# Fitting an antibody to a carrier domain

How can one binder cover exposed hydrophobic side chains without stranding the charges beside them? This largely helical site on a carrier domain-containing protein from Roseobacteraceae mixes phenylalanine, leucine and methionine with acidic and basic residues. Burying the former is usually favorable, while burying the latter calls for polar partners.

Target sequence: MADDVRDKVILIVQDTLRAESGRDDLLVAPEDSMDTVPEWDSLNFMRVFLSINEAFEITPDFDDAIHYTSVAKLTDFLREQVT

Starting antibody Fv: VH: EVKLEESGGGLVQPGGSMKLSCATSGFDLSESVMDWVRQSPEKGLEWVAEIAAPSFLSATYYAESVKGRFTISRDDSKRRVYLQMNTLRAEDTGIYYCTGGELTQFGLTYWGQGTLVTVSA VL: DVVMTQTPLSLPVSLGNQASISCRSSQSLEREYFSSRLHWYLQKPGQSPKLLIYKVSNRYSGVPDRFSGSGSGTDFTLKISRVEAEDLGVYFCSQDSRSPLTFGSGTKLEIK

In silico complex, binder last:
């Protein structure tokens, strides 16, 4: 239950990066970030941001983009949003 | 009222260059993702390029057919989006539309009237 | 690239009758946690395309309720319940569930 947000984040990031890169075998782990996953780069950053907002039903707020750079940061941020 | 007005099209020889401009009004360009889409009788509608909002570092994306030859850019202070086209080919001939909209999943919400680019000897 | 195939390419219809346009994608447009990002546009003669339906079934602002969209996976349909003269033009489907964004070849709606 405490891991449900993290697991959802991982699946959405992984799904998004696969759709944008065409790499259907791409995996995202809990410790991953824009620094560790080559496909999770500045070009795909907006796609990940928008996909997470849609999946969690959050109105996009660009001031929050700083939290969208790693699984860990995203998970912590989203736990506060979904209460 | 949202308006997108393309300009800069015309006749150009293969291997030449051309820069398209899109004047925007009636929405906040600085919060918008903007695209170029072209249309030809042979290929129909074809996505060309996209530029993200500044909050996403104005990241750029290109169709494989134009990568390395075309450059999309924005000047939000002038409310304009540009498409620099280099090394033009006959297959680049078409009507070029400036498109875009909100960052949501609405698809391509706003469209200009288009500007014709003809690449011919 | 996801290829979008539309049928028919030309659709003659009498005013007041129903029209139905099919769009098929070469790959599933389903993604986890999302509706398929399948959109419909109308290009009236001499005009640029305009958004009609987004994400399969949602009518864009100002679009009459005689337009409806449905489908899932790889098969999608646009229906016009009572065709009016202002509905003439070329209908395009498009997807941006997968990069790059791609369009169908178009269906020309004509009045008999």
């Amino acid at each position: 239950m405490a891991d449900d947000v993290r697991d959802k984040v991982i699946l959405i990031v992984q799904d998004t990066l696969r759709a944008e890169s065409g790499r259907d075998d791409l995996l995202v782990a809990p410790e991953d970030s824009m620094d560790t996953v080559p496909e999770w780069d500045s070009l795909n950053f907006m796609r990940v941001f928008l996909s997470i907002n849609e999946a969690f039903e959050i109105t996009p707020d660009f001031d929050d983009a700083i939290h969208y750079t790693s699984v860990a940061k995203l998970t912590d941020f989203l736990r506060e949003q979904v209460t | 009222e949202v308006k997108l007005e393309e300009s800069g099209g015309g006749l150009v020889q293969p291997g030449g260059s051309m820069k398209l401009s899109c004047a925007t009004s009636g929405f906040d360009l600085s919060e918008s993702v903007m695209d170029w889409v072209r249309q030809s009788p042979e290929k129909g509608l074809e996505w060309v390029a996209e530029i993200a909002a500044p909050s996403f570092l104005s990241a750029t994306y290109y169709a494989e057919s134009v990568k390395g030859r075309f450059t999309i850019s924005r000047d939000d202070s002038k409310r304009r989006v540009y498409l620099q086209m280099n090394t033009l080919r006959a297959e680049d001939t078409g009507i070029y539309y400036c498109t875009g909209g909100e960052l949501t999943q609405f698809g391509l919400t706003y469209w200009g009237q288009g500007t014709l680019v003809t690449v011919s000897a | 690239d996801v290829v979008m195939t539309q049928t028919p390419l030309s659709l003659p219809v009498s005013l007041g009758n129903q029209a139905s346009i099919s769009c098929r994608s070469s790959q599933s447009l389903e993604r986890e946690y999302f509706s398929s990002r399948l959109h419909w546009y109308l290009q009236k003669p001499g005009q640029s395309p305009k958004l009609l339906i987004y994400k399969v079934s949602n009518r864009y602002s100002g679009v009459p309720d005689r337009f409806s969209g449905s489908g899932s996976g790889t098969d999608f349909t646009l229906k016009i319940s009572r065709v009016e003269a202002e509905d003439l033009g070329v209908y395009f489907c498009s997807q941006d569930s997968r990069s790059p964004l791609t369009f169908g070849s178009g269906t020309k709606l004509e009045i008999k």

Binder residues carry HC for heavy chain or LC for light chain, and unprefixed residues belong to the target. Numbering is sequential along each chain. All structures and binding effects here are computed predictions, not measurements. Each trial modifies the current lead, initially the starting Fv, and is compared with it.

## Trial 1

What follows from HC L103→V, in CDR-H3?

Predicted affinity stays about level, and the current lead remains. The leucine rests against F62, and the shorter valine reaches both F62 and L50. Nearby, HC T104 picks up P60 and HC F106 picks up E54. The position seems to accept either aliphatic side chain, and the added contacts bring no clear gain.

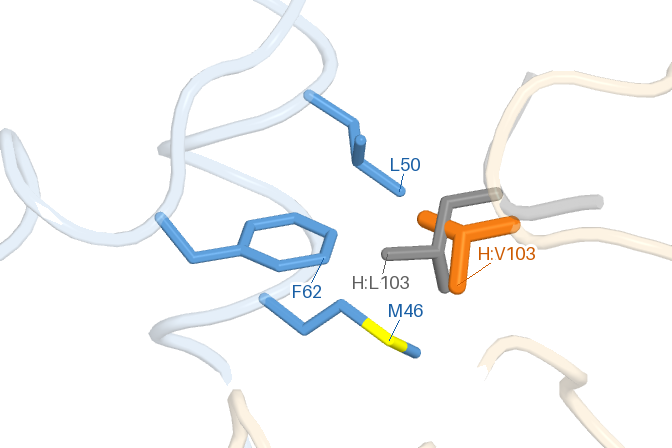
HC L103→V beside target M46, L50 and F62, with the old side chain gray, the new one orange and target residues blue. Here and below, any dashes link polar atoms that lie close in one sampled model; the text counts only contacts that most of the models share.

## Trial 2

How does the design fare with HC E50→Y, in CDR-H2?

It is predicted to bind worse, so the change is dropped. The glutamate forms a salt bridge with R47, which a bulky, neutral tyrosine cannot reproduce. The variant cannot be placed reliably on the target, so its contacts are unknown, but losing the charge pair is a plausible cause.

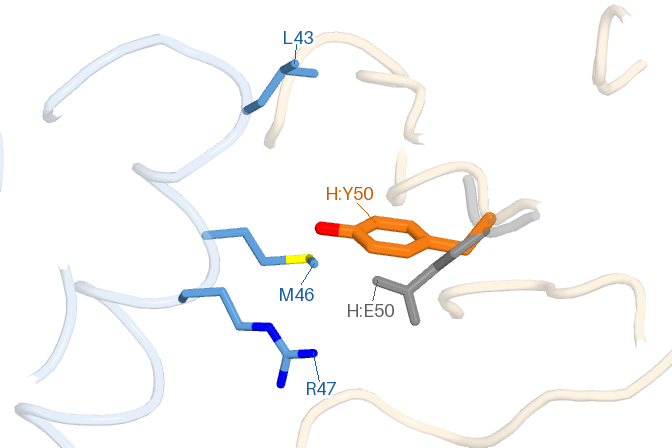
HC E50→Y with target L43, M46 and R47.

## Trial 3

What is the effect of HC F56→N + LC R31→D, in CDR-H2 and CDR-L1?

Predicted affinity falls, and the current lead stays. HC F56 nestles among F45, M46, F49 and F62, a hydrophobic patch ill suited to asparagine. LC R31 forms a salt bridge with D15, hydrogen-bonds to T16 and lies against A19, so aspartate could turn attraction into repulsion. With no dependable model of the complex, either change could be responsible.

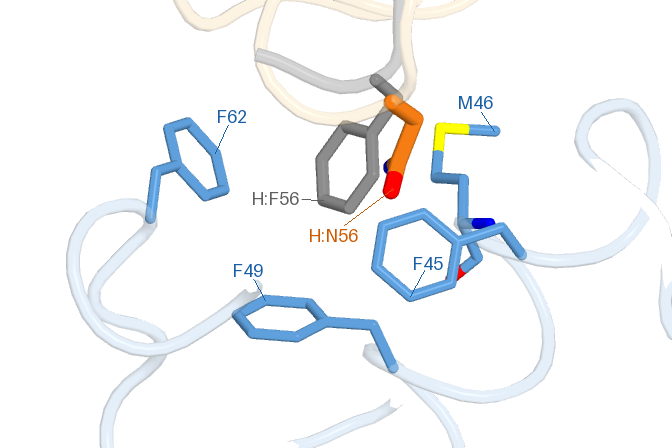
HC F56→N, laid onto the earlier design's pose, with target F45, M46, F49 and F62.

## Trial 4

Where does HC F56→L + LC R31→G + LC K55→I leave the design?

The combination is predicted to diminish binding and is set aside. Leucine keeps HC 56 hydrophobic but offers less surface than the ring. Glycine removes the side chain that pairs with D15, and isoleucine removes the CDR-L2 charge that pairs with E54. The binding geometry is uncertain, and these possible costs cannot be separated.

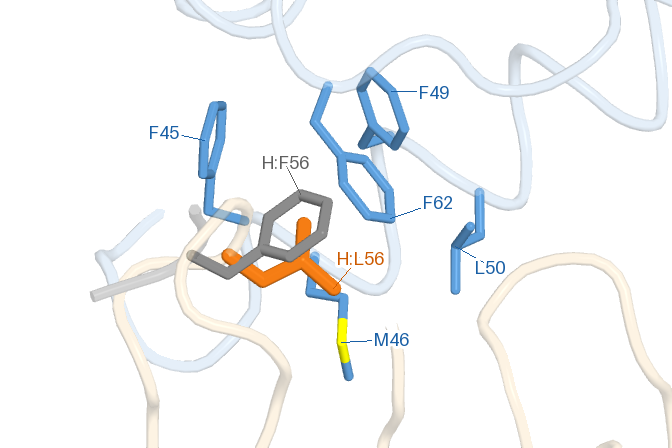
HC F56→L, overlaid on the earlier design's pose, with target F45, M46, F49, L50 and F62.

## Trial 5

What comes of HC E31→R + HC L57→F + HC G101→Q, one change in each heavy-chain CDR?

This variant is predicted to bind better and becomes the current lead. HC E31 only grazes F62, whereas arginine forms a salt bridge with D61. HC L57 has no lasting contact, whereas phenylalanine meets F45. HC 101 makes no consistent contact with either side chain. Charge complementarity and added aromatic packing could both help, but no single change can claim the gain.

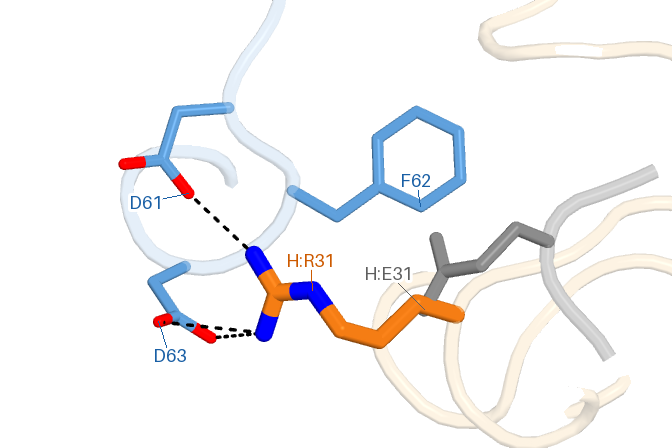
HC E31→R with target D61, F62 and D63.

## Trial 6

How does HC R31→K + LC F34→L, in CDR-H1 and CDR-L1, compare?

Predicted affinity rises sharply, and both changes are carried forward. The lysine gives up the D61 salt bridge and lies against F62. LC F34 contacts S51 and E54, and leucine reaches A55 as well.

Nearby, LC E32 gains packing and a backbone hydrogen bond with D15. LC S99 trades its hydrogen bond to E20 for one between its backbone and that of A19. The smaller leucine may let the light-chain loops settle more closely, although this trial alone cannot divide the credit.

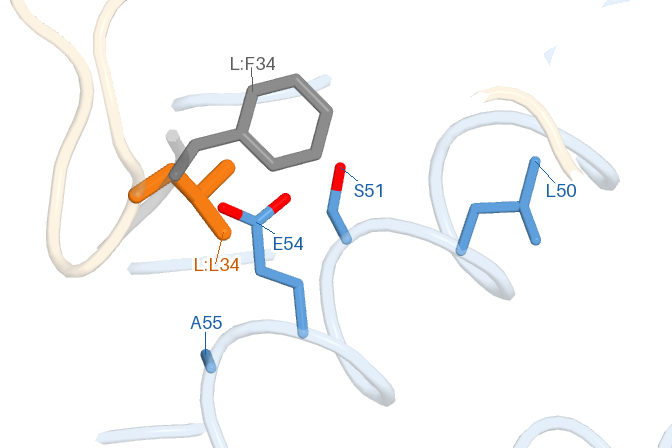
LC F34→L with target L50, S51, E54 and A55.

## Trial 7

What happens with LC L34→F + LC L101→P, the latter in CDR-L3?

The pair is far inferior by the score and is discarded. Phenylalanine keeps S51, E54 and A55 and adds I12, yet LC E32 loses its hold on D15 and LC S99 switches from A19 back to E20. The ring may gain contact at its neighbors' expense. LC 101 has no stable target contact before or after, though proline could alter its loop.

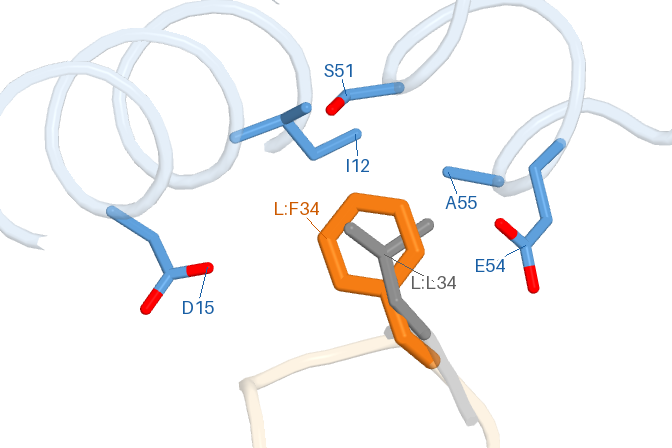
LC L34→F with target I12, D15, S51, E54 and A55.

## Trial 8

What does HC K31→R do by itself?

It leaves predicted binding essentially unchanged, so lysine stays. Lysine lies against F62, while arginine only brushes it and does not recover the D61 salt bridge. Since the two basic residues perform alike here, the large gain in trial 6 most likely comes from LC L34.

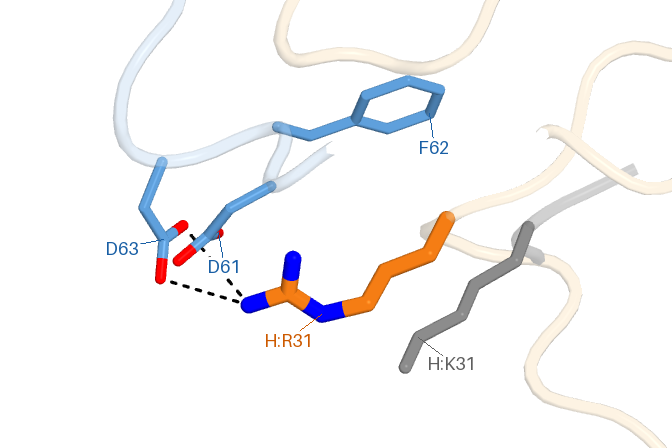
HC K31→R with target D61, F62 and D63.

## Trial 9

How does CDR-L1 respond to LC R31→N + LC E32→Y?

The design is predicted to bind much worse, and the current lead holds. Asparagine scarcely reaches D15, forfeiting arginine's salt bridge, its T16 hydrogen bond and its A19 contact. Tyrosine preserves the glutamate's contacts with D15 and adds L11, while LC R98 now meets A19. The lost arginine interactions are the likelier cost, but tyrosine may contribute.

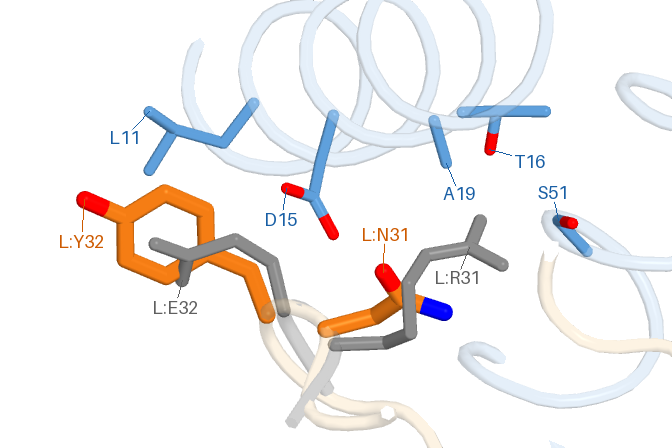
LC R31→N + LC E32→Y with target L11, D15, T16, A19 and S51.

## Trial 10

What results from HC F57→L + LC L34→F?

Predicted affinity falls steeply, and neither change is kept. HC F57 no longer has a persistent contact in the current lead, and leucine merely skims S42. Phenylalanine at LC 34 loses A55, and the backbone hydrogen bonds from LC E32 to D15, LC S35 to E54 and LC S99 to A19 disappear.

New salt bridges, HC K31 with D63 and LC R37 with E54, do not compensate, nor does the returning LC S99 bond to E20. The resemblance to trial 7 points to the ring at LC 34 as the main liability.

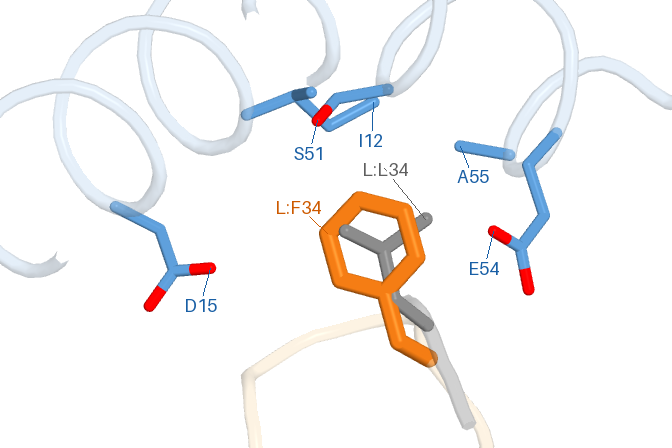
LC L34→F with target I12, D15, S51, E54 and A55.

## Trial 11

What is the outcome of HC S55→T + LC S99→L, in CDR-H2 and CDR-L3?

These changes are predicted to diminish binding, so both serines stay. Threonine touches F62 just as serine does. Leucine keeps contact with E20 but loses the backbone hydrogen bond to A19, and LC R37 ends up near the like-charged R47. A bulkier side chain at LC 99 may displace the backbone, although its effect is not isolated.

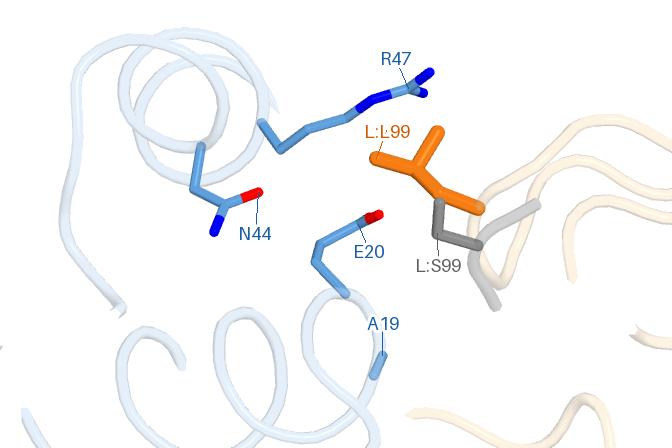
LC S99→L with target A19, E20, N44 and R47.

## Trial 12

How does the design perform with HC F56→I + LC S35→T + LC S99→T?

It is predicted to bind far worse, leaving the current lead in place. Isoleucine retains F45, M46 and F62 but misses F49, and HC A52 loses M46. LC T35, in CDR-L1, keeps the backbone hydrogen bond to E54. LC T99 hydrogen-bonds to E20 instead of the A19 backbone. Poorer filling of the hydrophobic patch and a shifted CDR-L3 are both plausible causes.

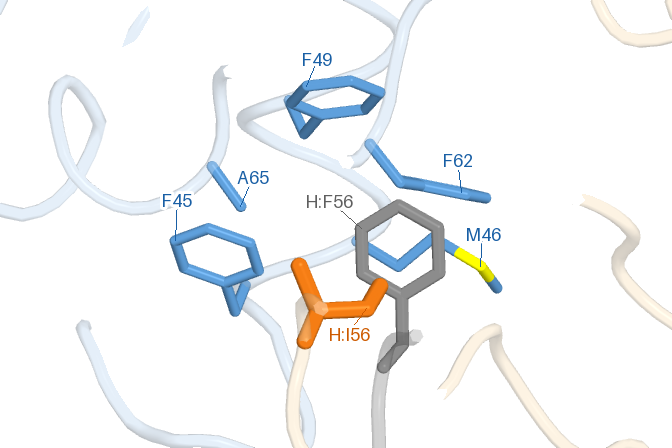
HC F56→I with target F45, M46, F49, F62 and A65.

## Trial 13

What does LC S35→P do by itself?

It is predicted to boost binding, and the variant becomes the current lead. Serine makes a backbone hydrogen bond with E54, whereas proline, which has no backbone NH, sits against that residue. The contacts alone do not explain the gain. Proline may hold CDR-L1 in a shape that suits the target.

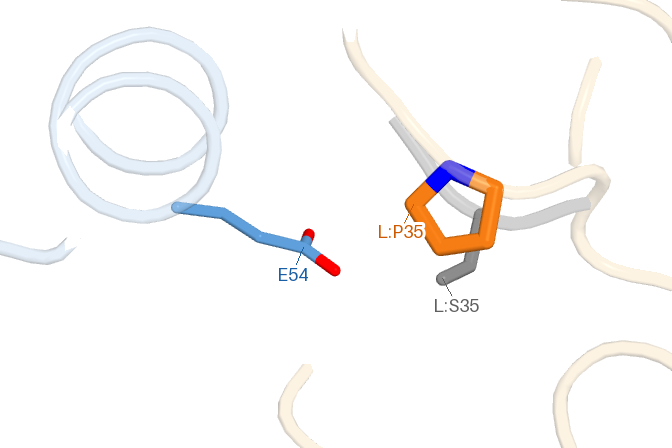
LC S35→P with target E54.

## Trial 14

What follows from LC R31→K + LC Y33→K + LC S97→G?

Predicted affinity drops markedly, and the changes are rejected. Lysine at LC 31 keeps the charge but lacks arginine's broad hydrogen-bonding group. LC Y33 lies across K8, L11 and I12, so lysine there would bring a positive charge toward K8 and remove a ring from a hydrophobic surface. LC S97, in CDR-L3, has only a glancing contact with A19. No reliable complex emerges, so these explanations remain tentative.

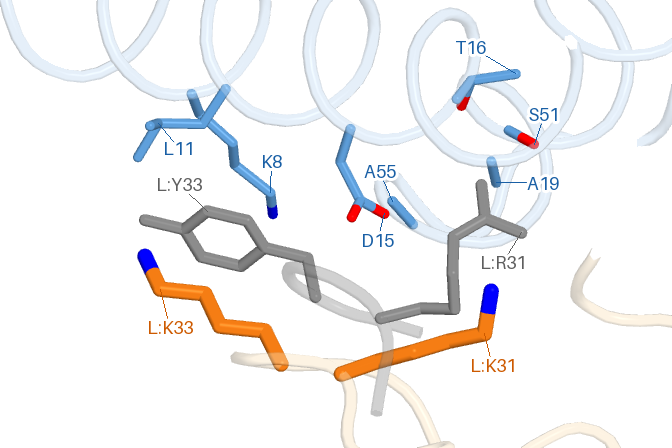
LC R31→K + LC Y33→K, laid onto the earlier design's pose, with target K8, L11, D15, T16, A19, S51 and A55.

## Trial 15

How does LC E32→Y + LC P35→K compare?

The pair is inferior by the score and is not adopted. Tyrosine again keeps the D15 contacts and adds L11. Lysine restores a backbone hydrogen bond with E54 but forms no salt bridge, while HC K31 gains F62 and HC A59 gains L43. These contacts do not account for the decline, which may reflect the loss of proline's rigidity or a cost of tyrosine.

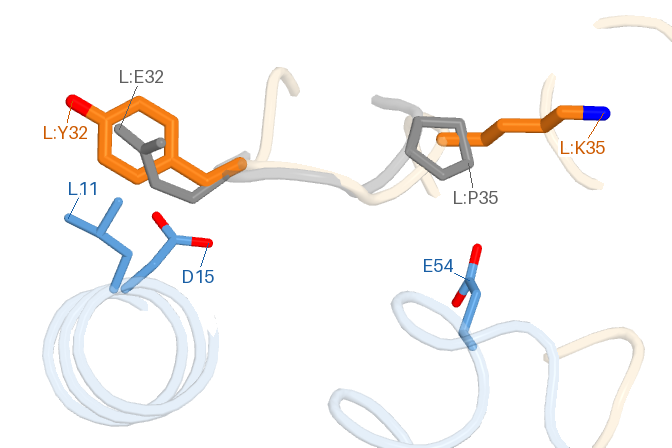
LC E32→Y + LC P35→K with target L11, D15 and E54.

## What the target asks of a binder

The best design comes from trial 13 and carries HC E31→K + HC L57→F + HC G101→Q + LC F34→L + LC S35→P. It is predicted to bind far better than the starting Fv, with a confidently modelled interface.

Final sequence: VH: EVKLEESGGGLVQPGGSMKLSCATSGFDLSKSVMDWVRQSPEKGLEWVAEIAAPSFFSATYYAESVKGRFTISRDDSKRRVYLQMNTLRAEDTGIYYCTGQELTQFGLTYWGQGTLVTVSA VL: DVVMTQTPLSLPVSLGNQASISCRSSQSLEREYLPSRLHWYLQKPGQSPKLLIYKVSNRYSGVPDRFSGSGSGTDFTLKISRVEAEDLGVYFCSQDSRSPLTFGSGTKLEIK

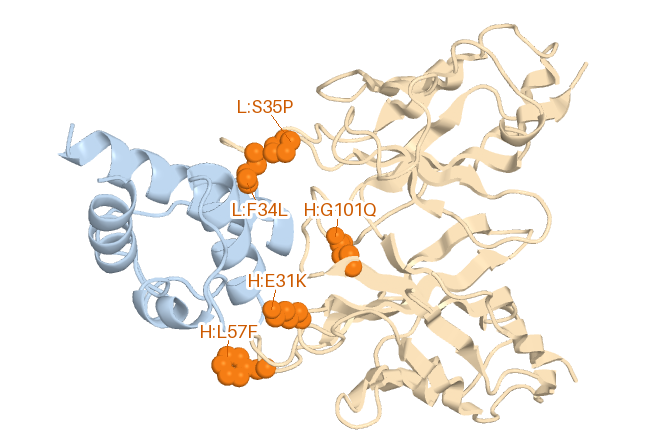
The final complex, with the target pale blue, the binder pale orange and side chains that differ from the start as orange spheres.

The predictions favor aromatic rings at HC 56, against F45, M46, F49 and F62, and at LC 33, against K8, L11 and I12. They favor an acid at HC 50 for R47, arginine at LC 31 for D15 and T16, and lysine at LC 55 for E54. Of these positions, only HC 50 is tested alone. HC V33, HC A52 and HC Y61 add cover over M46 and L43, while HC 103 accepts leucine or valine near L50.

Along the helix bearing S51, E54 and A55, the predictions favor leucine at LC 34 followed by proline at LC 35. Glutamate at LC 32 and a small serine at LC 99 accompany backbone hydrogen bonds with D15 and A19.

They argue against a ring at LC 34, extra bulk at LC 99, a smaller side chain at HC 56 and the removal of established charge partners. Added contacts are no guarantee of better predicted binding, especially when neighboring backbone hydrogen bonds are lost.